The target was the bacillithiol transferase BstA from the Bacteroidota/Chlorobiota group: MDNLEEKKYPIGKFQHPEKISDEEIVDHIKILKNFPKKLKHLVENLTDEQLDTPYRKGGWKIRQLIHHLADSHMNSFIRFKLALTEENPSIKTFDEKQWAELQDSFSMDIDSSLKILDGLHKRWVYELKCLTNKEFDHTFYHPEKKINISLKENLALYSWHCNHHLAHIKNLIKEKNWK

The starting design was a 71-residue minibinder: QTLAEALREYLSMLDETSEWDQFLAYQRVREASGGLFNVEEFDFSASADADDEELDAEVEAILAKLARKAQ

Backbone model:
Amino acid sequence: MDNLEEKKYPIGKFQHPEKISDEEIVDHIKILKNFPKKLKHLVENLTDEQLDTPYRKGGWKIRQLIHHLADSHMNSFIRFKLALTEENPSIKTFDEKQWAELQDSFSMDIDSSLKILDGLHKRWVYELKCLTNKEFDHTFYHPEKKINISLKENLALYSWHCNHHLAHIKNLIKEKNWK
Amino acid sequence: QTLAEALREYLSMLDETSEWDQFLAYQRVREASGGLFNVEEFDFSASADADDEELDAEVEAILAKLARKAQ
Repeated sequence: MDNLEEKKYPIGKFQHPEKISDEEIVDHIKILKNFPKKLKHLVENLTDEQLDTPYRKGGWKIRQLIHHLADSHMNSFIRFKLALTEENPSIKTFDEKQWAELQDSFSMDIDSSLKILDGLHKRWVYELKCLTNKEFDHTFYHPEKKINISLKENLALYSWHCNHHLAHIKNLIKEKNWK
Repeated sequence: QTLAEALREYLSMLDETSEWDQFLAYQRVREASGGLFNVEEFDFSASADADDEELDAEVEAILAKLARKAQ
């Protein structure tokens, strides 16, 4: 039996709502709120050898990924504040691949980045819970993509970013039978 | 775009593109699945070097799980 025919659904029959709903915003904020503890529990007992394992072939080491999470989320938090305090500001982009090769990302213990994420996400979630729907429609300009990104879209992006990288780490741990 | 096509595109992009472009591909999977696809629920590890058979197998596994979830 063809697995694609198992349910006899045209795969495109499932329709997505046209935009990010108020309920989805609440769920995204919860994901950001819970992320630092989830990450810490997942990685705090990994050895240096485990941290220096790529999460997939050709990918970053788990160590680099954890420092990337801190770097990326700091940049996003700054972009939120810029978009709330300026009219459609152009943000400064960063080269994720080159940042991941700097000595702190490549070699440093993860404790500092776990602490950054804990403090950062507490402040971030506090601000997010204070925003009105109108404030979530504020934008910043991404000069490399040449688009305006709303804070609502950026929240959805970082909710995905949290879960995306948690999934990478969880999948590697399961594959290697480390826990 | 069909769910299978969106999902294959998303899985093929995980190594090679900006996280914004990966997020846009993810949003297309979310839309095509009626919101049923959540990245934290799926166990996958496709790489930039995955061959067509590996990608097809992973797409089929995810589609089967989504079909059960829709029941």

The site centered on a helical stretch of the target carrying A156, L157, W160, N163 and H164. Around it lay the loop from F14 to I20, the strand residues I147 and I149, and charged groups including E24, R56 and K145. The binder approached mainly through its second helix, with W20 against target I147, I149 and L157, and with Q22, F23 and Y26 around target W160. Its first helix and flanking loops added largely polar contacts. All structures and binding effects described here were computed, and none was tested by experiment. Each trial was compared with the template, meaning the best design up to that point.

The first trial, E31R, ranked higher than the starting design. The glutamate, in the binder's second helix, had only grazed target F14, whereas the arginine lay against target E18 and formed a salt bridge with it. A long cationic side chain plausibly suited this acidic edge of the site. Binder W20 and L24 also gained packing on target P17, and W20 made a hydrogen bond to the backbone of target Q15, although binder Q22 lost its bond to H164. R31 was carried forward.

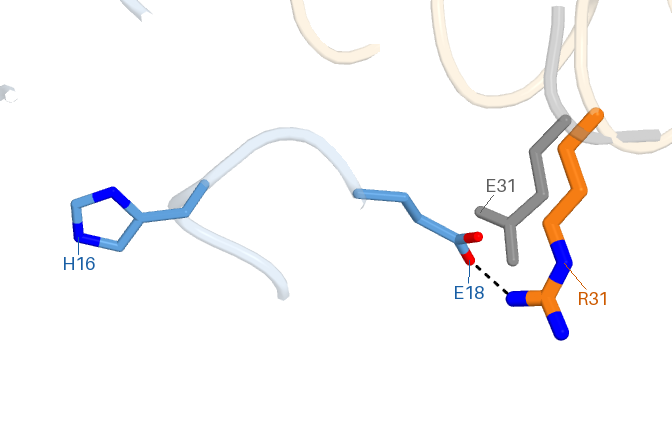
E31R beside target H16 and E18, with the old side chain in gray, the new one in orange and target residues in blue. Each close-up shows one of several predicted models, with close polar atoms joined by dashes; some don't hold up in repeat predictions, and the text doesn't count them.

Y10W/W20Y was predicted to destabilize the complex. In the first helix, binder Y10 had hydrogen-bonded to target W160, and tryptophan found no lasting contact in its place. Binder W20 had reached target P17, K145, I147, I149, E153 and L157 while bonding to the Q15 backbone, but tyrosine kept only K145 and I147. The smaller ring probably could not span this pocket, though either substitution could have caused the decline. Neither was kept.

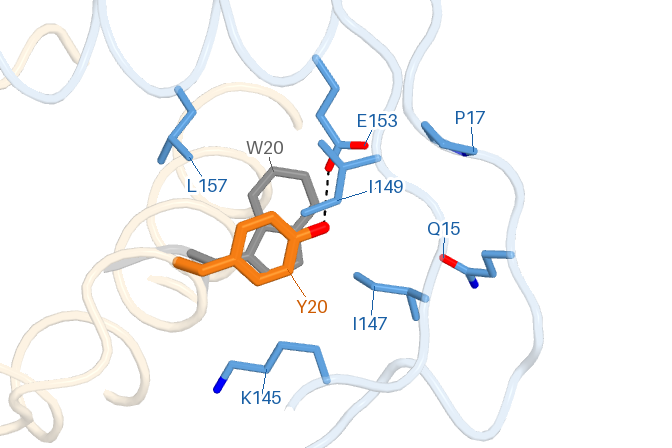
W20Y among target Q15, P17, K145, I147, I149, E153 and L157.

For D15A/E40R, the predicted effect was strongly negative. Both positions lay in binder loops, where D15 had paired with target R56 and hydrogen-bonded to Y55, and E40 had rested on target N163. Alanine could make neither polar interaction, and arginine reversed the charge at position 40. The variant could not be placed reliably on the target, so its contacts were unknown, and the template stayed as it was.

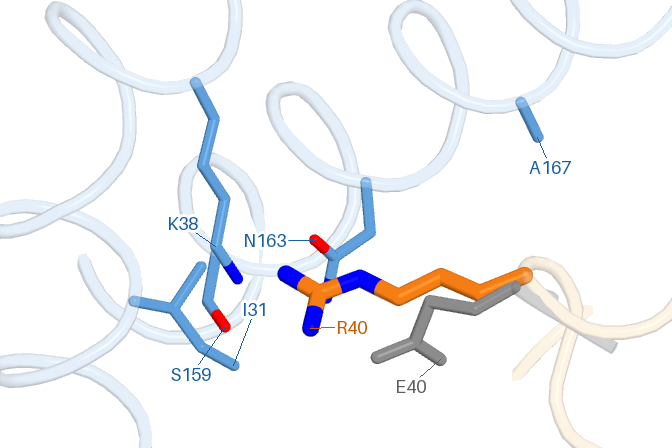
E40R, overlaid on the template's pose, near target I31, K38, N163 and A167.

E40R on its own also ranked lower, though less severely. Arginine packed against target N163 just as glutamate had, so the contacts did not explain the loss. Repulsion from nearby target K38 was one possibility. The milder result suggested that removing binder D15 had added to the damage in the previous trial. E40 remained.

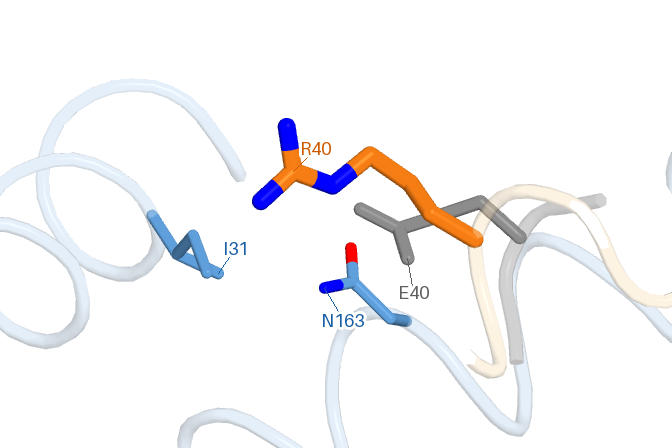
E40R next to target I31 and N163.

Y26P/F44Y was predicted to be highly damaging. Binder Y26 had packed on target W160 from the second helix, while F44, in a loop, had only brushed target H164 and N171. The pair gave no credible bound structure and was dropped. Proline would remove the aromatic ring and interrupt the helical hydrogen bonding, which made it the likelier cause, but it was not tested alone.

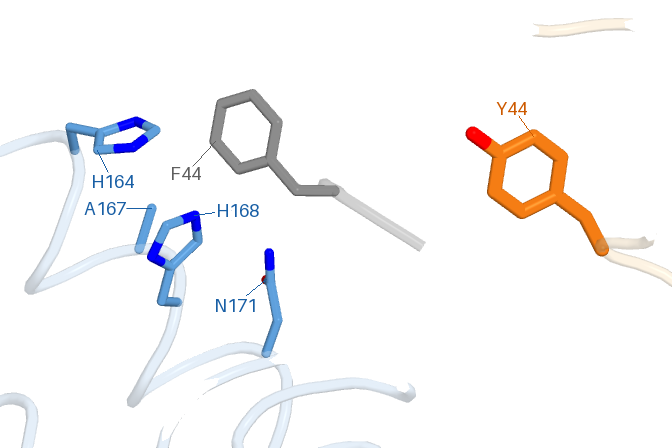
F44Y, superimposed on the template's pose, with target H164, A167, H168 and N171.

The next variant, F23D/R28I, was expected to be a much weaker binder. Binder F23 had sat in the middle of the interface against target P17, A156, L157 and W160, whereas R28, on the same helix, had scarcely reached target F14. No dependable pose emerged. Burying a carboxylate among these nonpolar groups would be costly, so F23D probably mattered more, although the two effects were not separated. The template was unchanged.

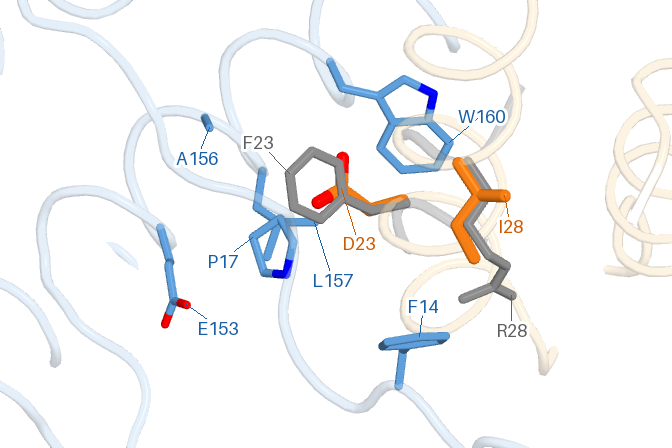
F23D and R28I, overlaid on the template's pose, with target F14, P17, A156, L157 and W160.

Q22W/E40D was predicted to be tolerated, ranking about level with the template. Binder Q22 had packed on target W160, and tryptophan extended that contact to R56, H164 and H168. Aspartate at position 40 preserved both the negative charge and the contact with target N163. Binder Y10 gained a hydrogen bond to target H164, and a backbone bond to target R56 passed from binder A46 to M13. There was apparently room for a large side chain at position 22, but the extra contacts brought no net gain and the pair was not adopted.

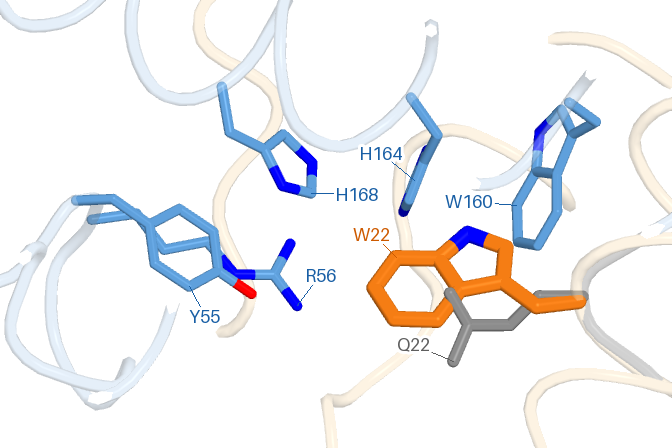
Q22W with target Y55, R56, W160, H164 and H168.

The predicted effect of D21E was negative. Binder D21, early in the second helix, had formed a salt bridge with target K145, and glutamate held no steady contact despite having the same charge. The hydrogen bond from binder S18 to K145 disappeared too, as did the bond from the binder A46 backbone to target R56. The added methylene probably misplaced the carboxylate within a small polar network, and D21 was retained.

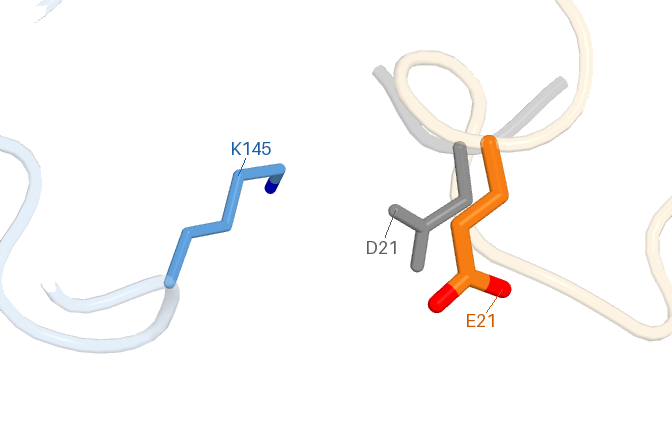
D21E and target K145.

Q27M/V39L was predicted to stabilize the complex. Both positions kept their partners, with M27 in the second helix lying on target P17, and L39 in the following loop on target N163 and H164. Methionine may have offered a better nonpolar match for the proline ring, and leucine may have filled its space more fully, but their contributions could not be distinguished. Binder R31 also gained a salt bridge to target E24 and a hydrogen bond to the backbone of target K19, while binder E40 left N163. Both substitutions joined R31 in the template.

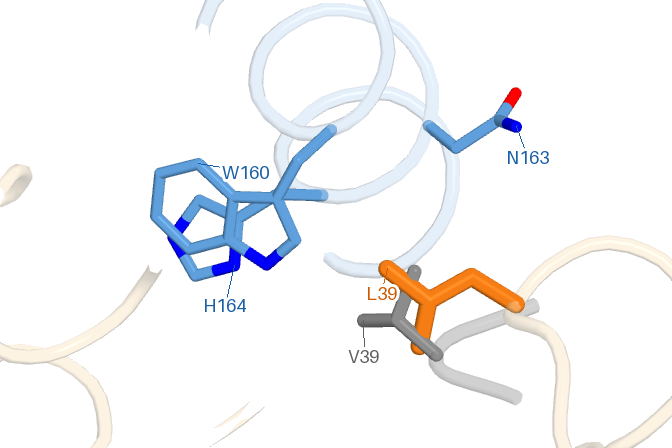
V39L near target W160, N163 and H164.

L14P/F23L ranked far lower. Binder L14, in the loop before the second helix, had made only a glancing contact with target H164, while F23 had occupied the patch formed by target P17, A156, L157 and W160. The variant had no convincing placement on the target and was discarded. Leucine may have covered that patch poorly, or proline may have distorted the loop carrying binder D15.

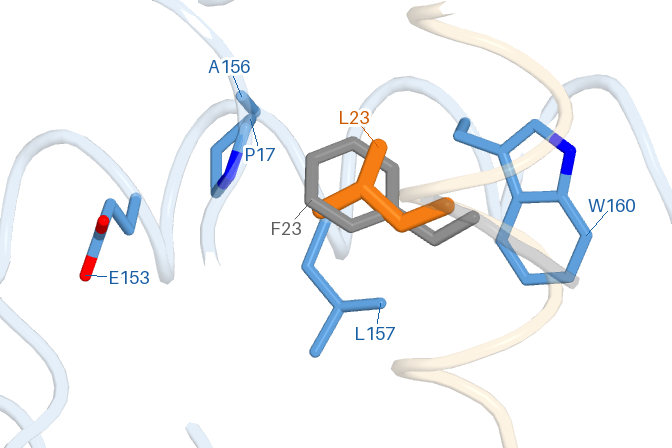
F23L, superimposed on the template's pose, among target P17, E153, A156, L157 and W160.

With Y10F/F23Y, a much weaker binder was expected. Removing the hydroxyl from binder Y10 eliminated its hydrogen bond to target W160 and left no persistent contact. Adding one at position 23 preserved packing on target A156, L157 and W160, but exchanged P17 for packing and a hydrogen bond with H16. Binder W20 also lost its hold on target P17 and the Q15 backbone. The new hydroxyl may have disturbed the fit against this target loop, although the loss at position 10 could equally have contributed. The template kept Y10 and F23.

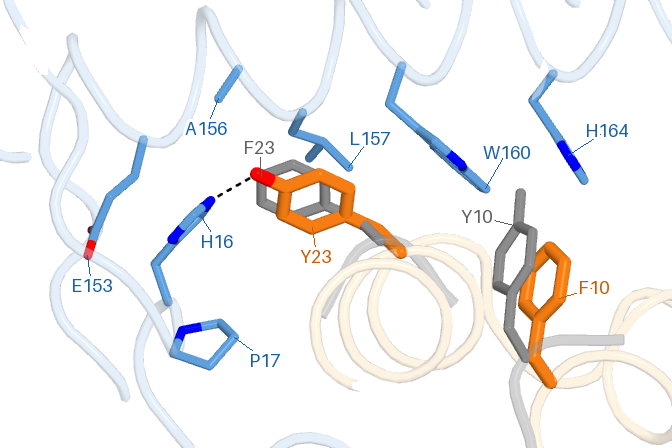
F23Y and Y10F with target H16, P17, A156, L157, W160 and H164.

Q22M/D43Y was predicted to be advantageous. Methionine lay on target W160 as glutamine had, presenting a less polar surface to the indole. In the binder loop, D43 gave up a salt bridge with target K174, and the tyrosine instead packed on target K170, presumably along its aliphatic portion. Either change might have supplied the gain, and both were carried forward.

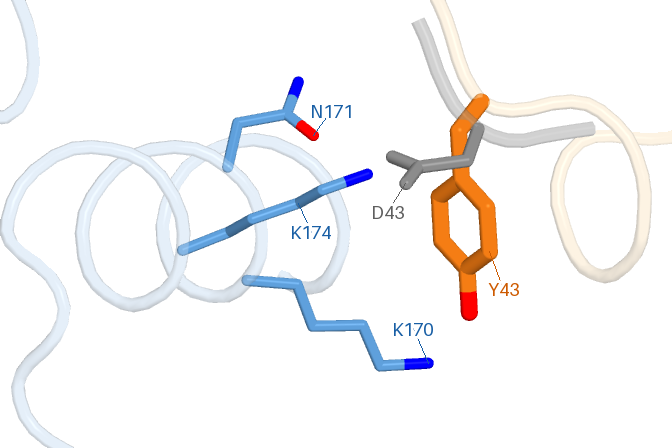
D43Y beside target K170, N171 and K174.

Y26H/R31Y ranked far below this template. Binder Y26 had packed on target W160, and R31 had by then paired with target E24, lain against E18 and bonded to the backbone of target E18 and K19. Histidine offered a smaller, more polar ring, and tyrosine could not reproduce the charge or hydrogen bonding of a guanidinium group. No trustworthy pose was obtained to show which loss mattered more, and neither substitution was kept.

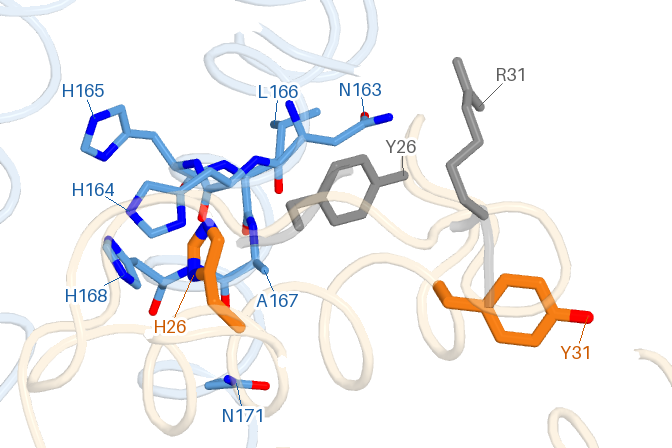
R31Y and Y26H, overlaid on the template's pose, with target N163, H164, H165, A167, H168 and N171.

R30E/Y43D left the ranking essentially unchanged. In the second helix, binder position 30 traded a salt bridge with target E24 for a like charge beside it. The restored D43 lost the packing on target K170 and only skimmed N171. A new salt bridge from binder R31 to target E18, and a contact between binder D49 and target K57, may have compensated. Neither R30 nor Y43 therefore appeared essential, but both stayed in the template.

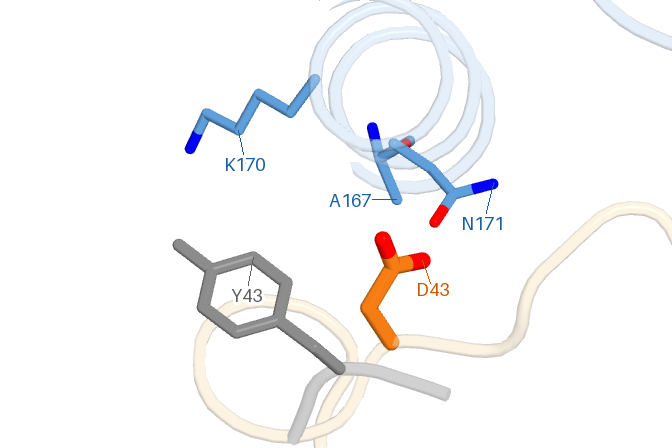
Y43D near target A167, K170 and N171.

L24Y was predicted to destabilize the complex severely. From the second helix, binder L24 had nestled against target Q15, H16 and P17, and tyrosine retained only P17. The whole pose shifted, and binder W20 lost its packing on target P17 and E153 along with its bond to the Q15 backbone. The ring was probably too bulky for the space beside this loop, and L24 was kept.

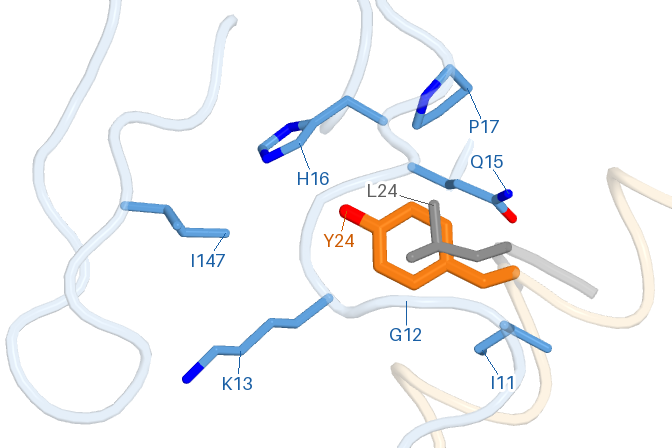
L24Y with target I11, G12, K13, Q15, H16, P17 and I147.

The best design overall carried Q22M/Q27M/E31R/V39L/D43Y and ranked far higher than the start, with a confidently modeled interface. Its sequence was: QTLAEALREYLSMLDETSEWDMFLAYMRVRRASGGLFNLEEFYFSASADADDEELDAEVEAILAKLARKAQ

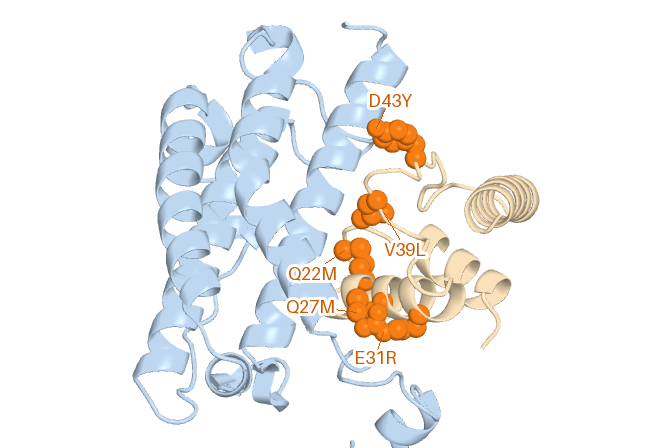
The final complex, with the target in pale blue, the binder in pale orange and the side chains that differ from the start as orange spheres.

For this target, the predictions favored a helix presenting a closely fitted nonpolar face. Binder W20 spanned the pocket from target P17 to I149 and L157, F23 covered target A156, L157 and W160, and Y26 lay against W160. Every variant that altered one of these ranked lower, though each also carried a second substitution. Flexible or aliphatic side chains suited the surrounding positions, with binder M22 on target W160, L24 and M27 on target P17, and L39 on target N163 and H164.

At the rim, the models favored arginine at binder position 31 facing target E18 and E24, the short aspartate at 21 near target K145, and an acid at 40 near target K38. Binder D15 at target R56 and the hydroxyl of binder Y10 at target W160 also seemed worth preserving, while positions 30 and 43 appeared more permissive. The predictions argued most directly against a bulky ring at binder position 24, a longer acid at 21 and a positive charge at 40. On the less certain evidence of paired substitutions, they also disfavored proline within the contact helix, and smaller or more polar replacements for its central aromatic residues.